Editing a minibinder against a Toprim domain-containing protein

An isoleucine on a helix of the target, a Toprim domain-containing protein, lay between a hydrophobic patch and a pair of aspartates. A 75-residue minibinder reached across this surface with its strands. All structures and effects described here came from computational prediction, and none was measured.

Target sequence: MFHLGVVDNPYPGHEGYKGKLVIPYITPSGVVDLRFRSIRGEDPKYIGLPGAKTTMFNAQVVLTANGYICVTEGEIDCITVAAKTGHPAVGIPGANNWKPYYTKILDDFDTVIVLADGDSPGLEFGKKISRELGNVNIIQMPEGHDVNSIVLQEGSGWLDERIRKCFVR

Starting binder sequence: MKYKIFVYLDGVLETAAKVIKSKEPITLEEVEEKARELLKEVEKYEGAEFQVNGEDIFPPQPGKQNVLVRFNKKR

Folding the sequences together gives this model.
């Protein structure tokens, strides 16, 4: 359960968050971070809390995933994979924000499946991860799509089929 | 026996490491020592809680590969 929400009545000093999608980073210890996403095309597209450190989204799933795990370029695509296909997934907030310890977290999976946006930055995201980890499969979305948009257009079965091909022998 | 140690500070996953034990199961003391070696910030924290495969199991059982160690700030 991801507990997405929209900021309606911000406290004084937080007016810049009004109307944005709230993405909580939830752990067994509670909420450890919030990120805010524009839903009306405003810039910047994402805002974090002042002083917050970025972390891997949905990292708890690493503890229960077996053999493989999906990686997405952000929280929304991660939620789409998890909610619509049931495959274990983590999200990396910000395309250029791969932390060295993410490699240490993910290096024991037989296969890491990167679900990359259908553009040049998406392909670079997948290549960066492949340089860090030894057994990466990159599934680049069709041109102009991310995971969420392609699932909306083609259905979750499209994505599920492609994920399953990465670990069938 | 291979172990994957995950180190959390105040609920946030901060690092991880592999440890290979050939003769005996890893002990909780060894897990804590490894966590303190991996992340100097741990020195500001009290108490270590251990969890195996997403459960609070102490000590780690034979055959388990994932061990969580959690540190929370001193009061």
């Amino acid at each position: 359960m991801f507990h997405l929400g929209v900021v309606d009545n911000p406290y004084p000093g937080h007016e810049g968050y009004k109307g944005k999608l709230v993405i909580p980073y939830i752990t067994p210890s509670g909420v450890v971070d919030l990120r805010f996403r524009s839903i009306r095309g405003e810039d910047p597209k994402y805002i974090g809390l002042p002083g917050a450190k970025t972390t891997m989204f949905n990292a708890q799933v690493v503890l229960t995933a077996n053999g493989y795990i999906c990686v997405t370029e952000g929280e929304i695509d991660c939620i789409t994979v998890a909610a619509k296909t049931g495959h274990p997934a983590v999200g990396i907030p910000g395309a250029n924000n791969w932390k060295p310890y993410y490699t240490k977290i993910l290096d024991d999976f037989d296969t890491v499946i990167v679900l990359a946006d259908g553009d040049s930055p998406g392909l670079e995201f997948g290549k960066k991860i492949s340089r860090e980890l030894g057994n990466v499969n990159i599934i680049q979305m069709p041109e102009g799509h991310d995971v969420n948009s392609i699932v909306l257009q083609e259905g979750s079965g499209w994505l599920d089929e492609r994920i399953r091909k990465c670990f069938v022998r | 026996m291979k172990y994957k140690i995950f180190v959390y500070l105040d609920g946030v996953l901060e690092t991880a490491a592999k440890v290979i034990k050939s003769k005996e199961p890893i002990t909780l003391e060894e897990v804590e020592e490894k966590a303190r070696e991996l992340l100097k910030e741990v020195e500001k924290y009290e108490g270590a809680e251990f969890q195996v495969n997403g459960e609070d199991i102490f000590p780690p059982q034979p055959g388990k590969q994932n061990v969580l160690v959690r540190f929370n700030k001193k009061r």

That isoleucine was the target's I105, and the binder's L13 and A16 rested against it from strand 2. The binder's K4 also lay along it, hydrogen bonded to the target backbone at K104 and I105, and formed salt bridges with the target's D107 and D108. The binder's K18 paired with D108 too. On the hydrophobic side, the binder's F6 covered the target's V62 and L63, its L68 met L63, and its V12 met V32 and T55. Each step edited the running best, initially this design, and was compared with it. Edits always refer to binder residues.

Carrying L13->Y + E14->W + T15->R, the binder was predicted to be weaker than the running best. On strand 2, L13 had rested on the target's I105, while E14 and T15 only grazed the target near Y101. The variant could not be placed with confidence. A run of larger side chains may have crowded this surface, but no one edit could be blamed.

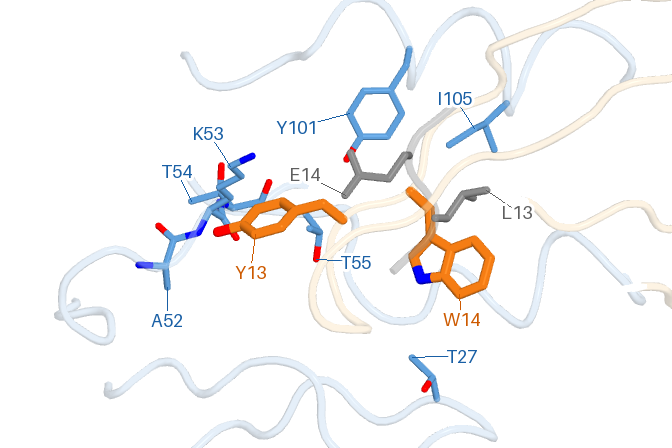
L13->Y + E14->W laid onto the earlier pose near the target's Y101 and I105, with old side chains gray, new ones orange and target residues blue. The close-ups each come from a single predicted structure, whose polar contacts are dashed; the description keeps to bonds found in a majority of the models.

Following N66->H, the binder was expected to hold the target about as tightly as the running best did. The binder's N66, on strand 4, had only brushed the target's L63. No reliable pose showed what histidine did there, and the edit was not kept.

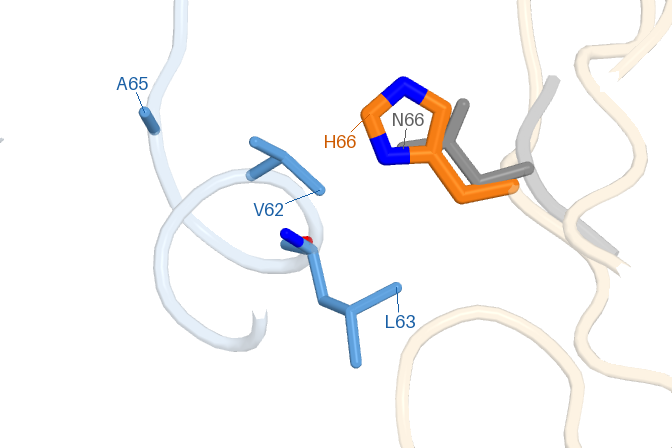
N66->H beside the target's V62, L63 and A65.

For K18->R, the predicted verdict on binding was neutral. The strand 2 lysine had paired with the target's D108, whereas arginine's broader charged group reached both D107 and D108. The binder's L13 gained contact with the target's A59, but its K4 lost the hydrogen bond to the I105 backbone. These changes may have cancelled out, and the starting design remained the running best.

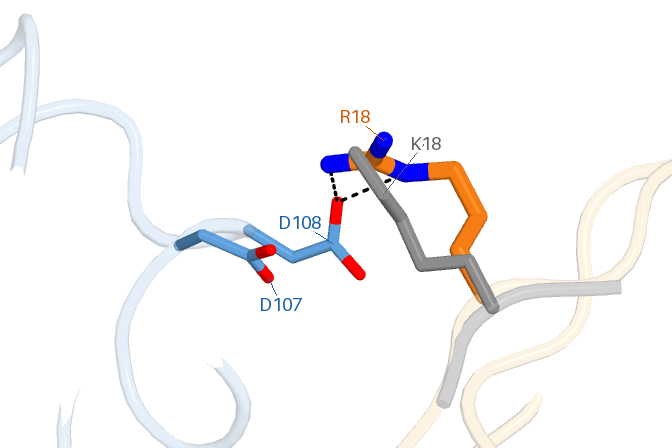
K18->R with the target's D107 and D108.

According to the prediction, the K4->Y + F6->I + L68->F variant bound worse than the running best. Tyrosine removed the charge that K4 had offered the target's aspartates, and the other edits reshaped the cover over the target's V62 and L63. With no dependable pose, the effects of charge and shape could not be separated.

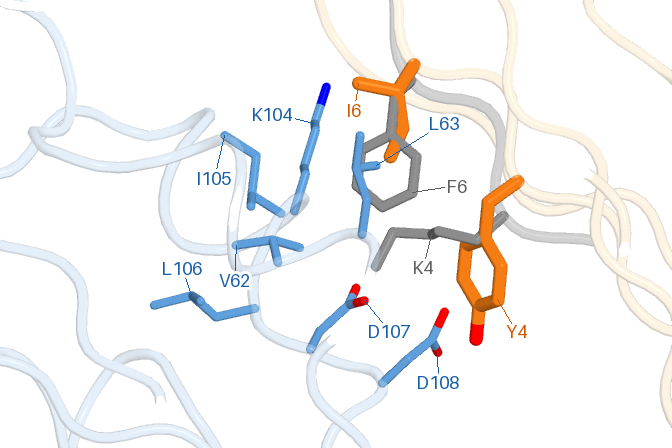
K4->Y + F6->I laid onto the earlier pose, with the target's V62, L63, I105, D107 and D108.

Following K4->A, the modelled complex was less stable, and its arrangement was uncertain. This edit isolated the strand 1 lysine. Alanine has neither the long chain that lay against the target's I105 nor the amino group that served the nearby backbone and aspartates, so the loss of both was a likely explanation.

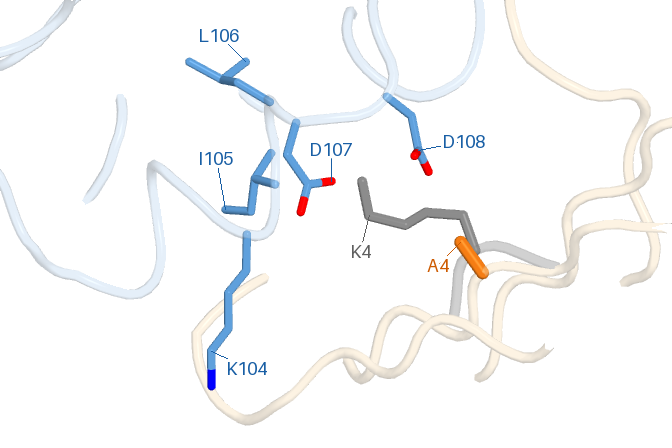
K4->A with the target's K104, I105, D107 and D108.

With F6->M + D10->K + T15->I, the binder was probably weaker, by the prediction, and it had no trustworthy pose. Flexible methionine replaced the flat ring over the target's V62 and L63, a loop charge near the target's V32 was reversed, and position 15 lost its hydroxyl near the target's Y101. Any of these could have contributed.

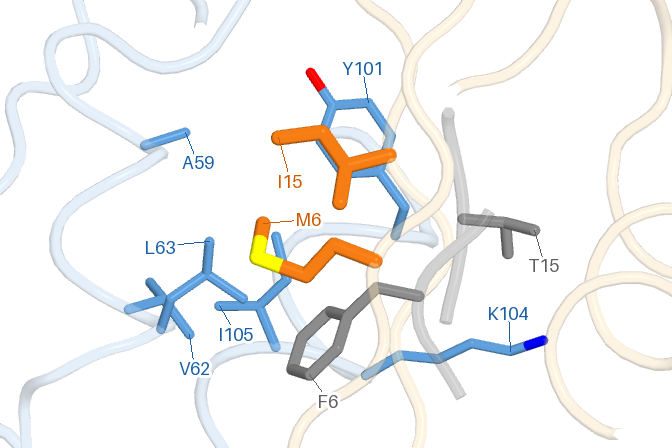
F6->M + T15->I near the target's V62, L63, Y101 and I105.

After L13->Q + K18->H + L68->T, the binder was expected to bind less tightly. Polar side chains replaced the leucines that had met the target's I105 and L63, and histidine, usually uncharged, replaced the lysine paired with the target's D108. Each swap plausibly suited its neighbors less well, though no clear pose emerged to confirm it.

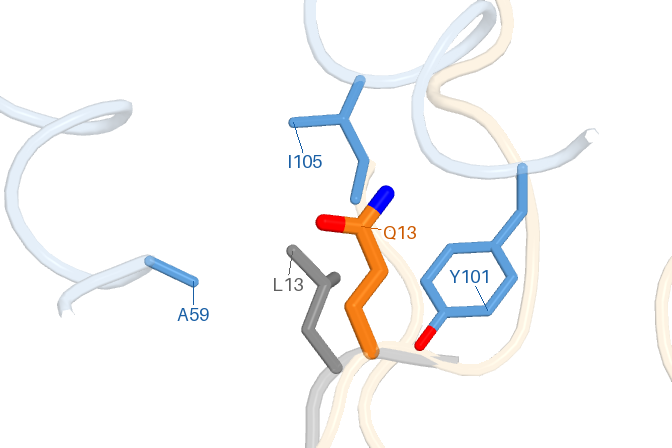
L13->Q laid onto the earlier pose, with the target's A59, Y101 and I105.

The computed verdict on Y8->N + A16->E + L68->Q was unfavorable for binding. A16 had sat against the target's I105 and L68 against its L63, which Y8 only skimmed. The new placement was unresolved. Polar and charged groups are costly to bury against hydrocarbon, which may account for the combined loss.

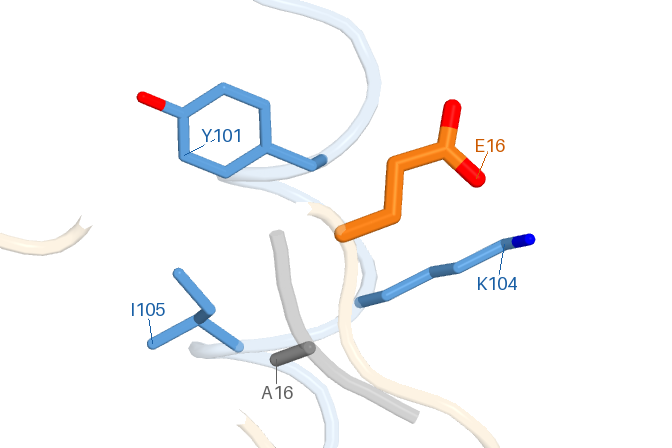
A16->E near the target's Y101, K104 and I105.

The F6->A + Y8->N + A16->Y variant was predicted to bind worse than the running best. It removed both strand 1 rings near the target's L63 and put a large ring where alanine had fitted against the target's I105. A gap on one side and crowding on the other were possible, but the pose was too uncertain to tell.

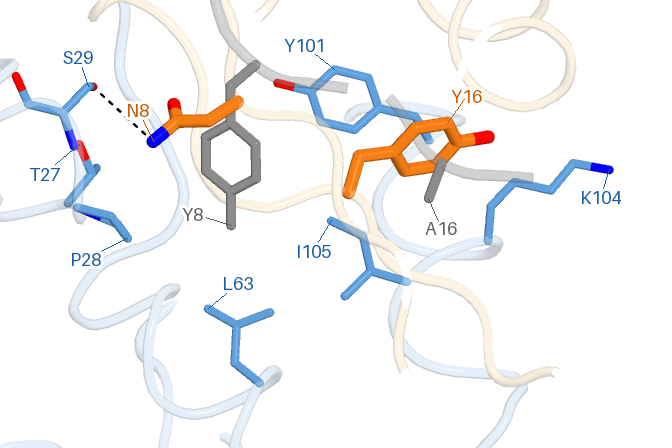
A16->Y + Y8->N with the target's S29, L63, Y101 and I105.

Following K4->P + K18->I + R70->Y, the complex was computed to be less stable and had no well-defined geometry. Both lysines that had paired with the target's D108 were gone, as was an arginine with only marginal contact at the target's P28 and S29. Proline also tends to disrupt strands. The result agreed with K4->A without isolating a cause.

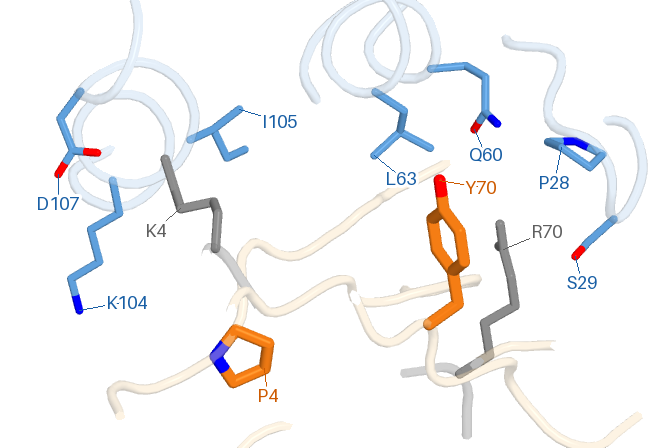
K4->P + R70->Y laid onto the earlier pose, with the target's P28, S29, I105 and D107.

Carrying L13->I + T15->L + N66->F, the binder was modelled as weaker than the running best. Isoleucine changed the branching of the side chain on the target's I105, and hydrophobic groups replaced polar ones that had grazed the target's Y101 and L63. No convincing pose was found, but added hydrophobicity evidently did not guarantee a gain.

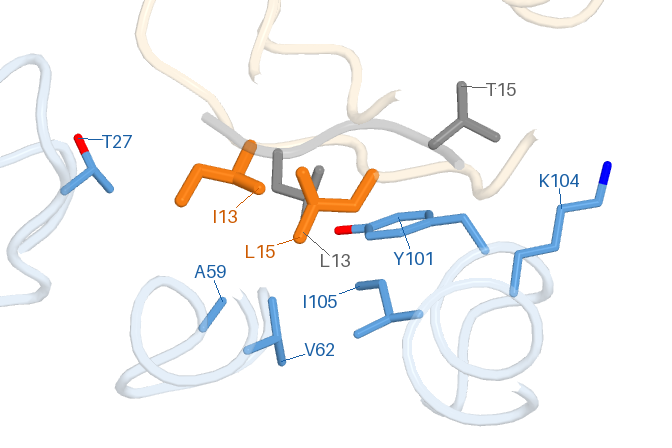
L13->I + T15->L near the target's A59, Y101 and I105.

Following D10->M + A16->Y + N53->M, the predicted grip on the target was looser. The binder's D10 and N53 were loop residues with only glancing contacts, at the target's V32 and L63 respectively. Bulk at position 16, against the target's I105, was again a suspect, although it was never tested alone and this variant also lacked a reliable pose.

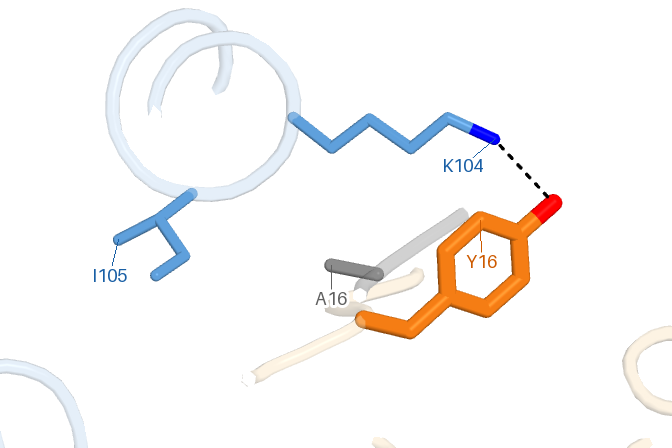
A16->Y beside the target's K104 and I105.

For E14->L, the predicted binding verdict was favorable. Like the glutamate, this strand 2 leucine hardly reached the target, just brushing Y101 and now I105. The larger changes lay elsewhere: the binder's L13 met the target's A59, its T15 settled against Y101, and E41 on its first helix formed a salt bridge with K104, while its K18 lost the bridge to D108. The benefit therefore seemed indirect, perhaps from a better-seated strand. This variant became the running best.

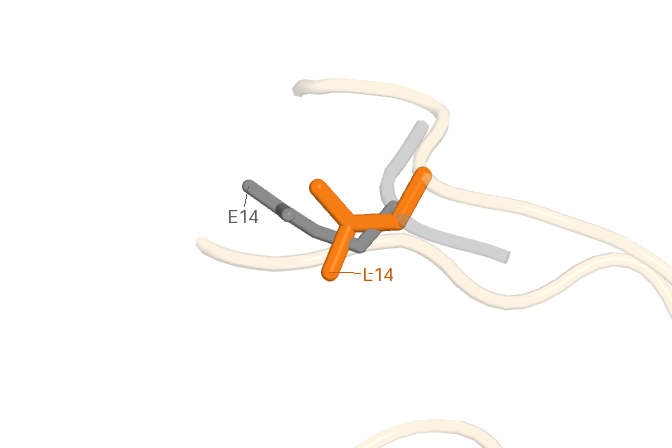
E14->L, with no target residue close enough to be drawn.

According to the prediction, the E41->Q variant bound worse than the new running best. Glutamine kept a hydrogen bond to the target's K104 but could not form the salt bridge, and the binder's L13 lost contact with the target's A59. Since the two side chains are similar in size, the negative charge probably mattered. E41 was retained.

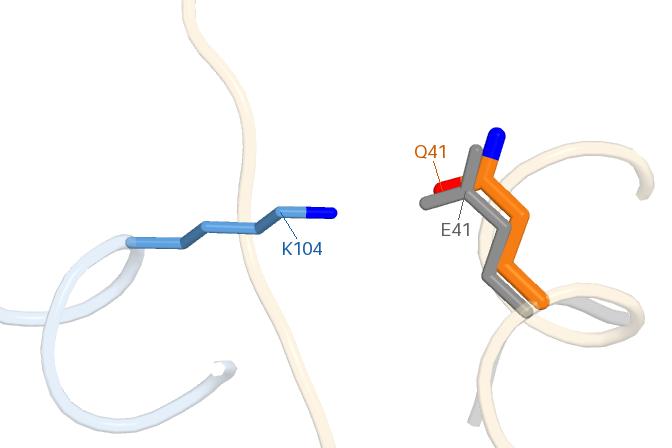
E41->Q with the target's K104.

Following G11->S + T15->F + N66->V, the modelled complex was far less stable. In the running best, the binder's T15 lay against the target's Y101 and hydrogen bonded to its backbone, and phenylalanine has no hydroxyl to offer. Serine added bulk to a loop skirting the target's T27, S29 and V32, and valine changed the light contact with its L63. Without a credible pose, the loss could not be apportioned.

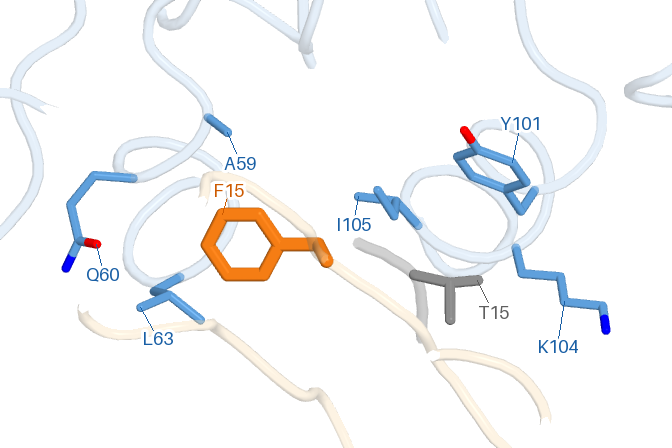
T15->F laid onto the earlier pose, with the target's L63, Y101, K104 and I105.

Carrying F6->R, the binder was predicted to be far weaker than the running best and could not be positioned reliably. This edit alone exchanged the ring covering the target's V62 and L63 for a charged side chain. The likely lesson was that this patch needed hydrophobic cover, and since every variant replacing F6 had fared worse, the ring's shape may have mattered too.

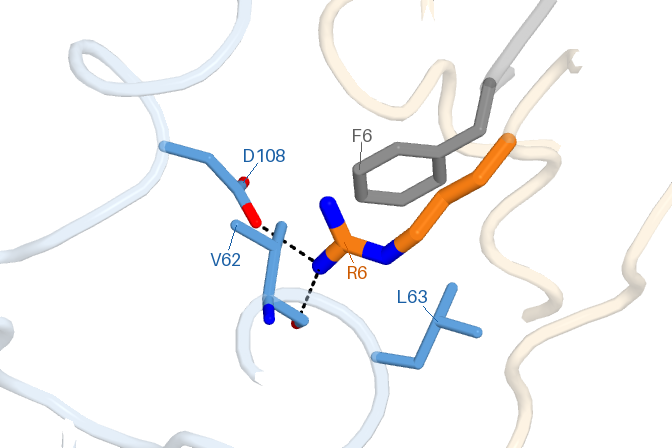
F6->R with the target's V62, L63 and D108.

Following V12->I + K18->R + N66->H, the binder was expected to bind far more tightly. The slightly larger I12 kept the contacts with the target's V32 and T55, R18 bridged to D107 and D108 where lysine had merely rested on D108, and H66 now lay firmly against L63. The binder's first helix also engaged further, with Y45 on the target's P100 and Y101, and E46 hydrogen bonded to Y101. K18->R and N66->H had each been neutral in the starting design, but that did not prove V12->I responsible, because the edits could have cooperated with each other or with L14. All were carried forward.

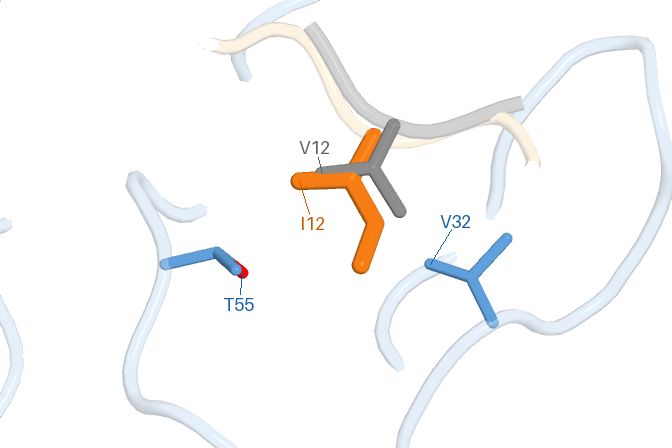
V12->I with the target's V32 and T55.

The computed verdict on I20->E + F58->I + V67->L was favorable for binding. These positions, on strands 2, 3 and 4, had no persistent contact with the target before or after. The binder's K64, in a loop, gained a hydrogen bond to the target's N66. A subtle adjustment of the binder's fold was possible, but the contacts did not reveal how the edits acted. They were kept.

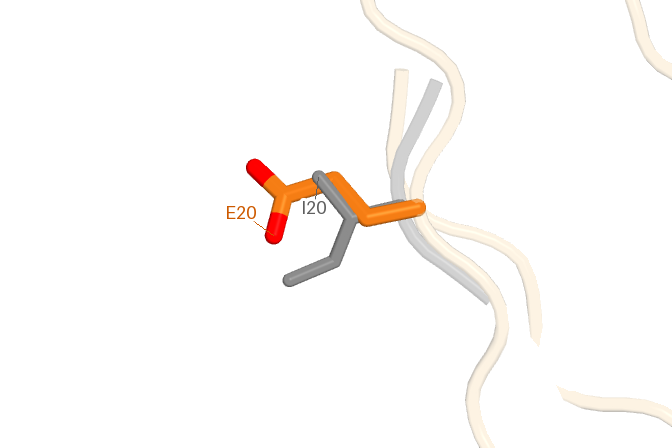
I20->E, with no target residue near enough to be drawn.

That design was the best overall, with a confidently modelled interface and far stronger predicted binding than the start. It carried V12->I + E14->L + K18->R + I20->E + F58->I + N66->H + V67->L.

Final binder sequence: MKYKIFVYLDGILLTAARVEKSKEPITLEEVEEKARELLKEVEKYEGAEFQVNGEDIIPPQPGKQHLLVRFNKKR

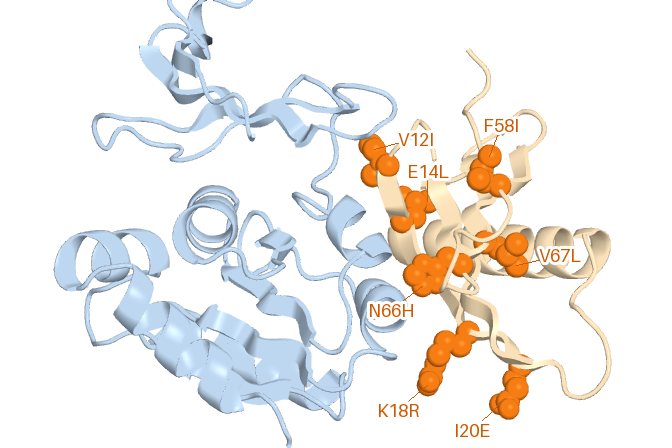
The whole final complex, with the target pale blue, the binder pale orange and side chains that differ from the start as orange spheres.

The predictions favored a binder with hydrophobic cover in the middle and complementary charges beside it. The clearest evidence, from single edits, supported an aromatic F6 over the target's V62 and L63, a long, positive K4 at its I105, D107 and D108, a negative E41 opposite its K104, and leucine over glutamate at binder position 14.

Other preferences rested on grouped edits and the final contacts. The binder's L13 and small A16 fitted the target's I105, its I12 met V32 and T55, its H66 and L68 covered L63, and its R18 ended up paired with D107. The target's Y101 took hydrogen bonds from the binder's T15 and E46 and packing from its V42 and Y45, while the binder's K64 bonded to the target's A65 backbone and N66. The predictions argued against putting charge at binder position 6 or removing it at 4 or 41 and, less certainly, against bulk at 15 or 16 and polar replacements for L13 or L68.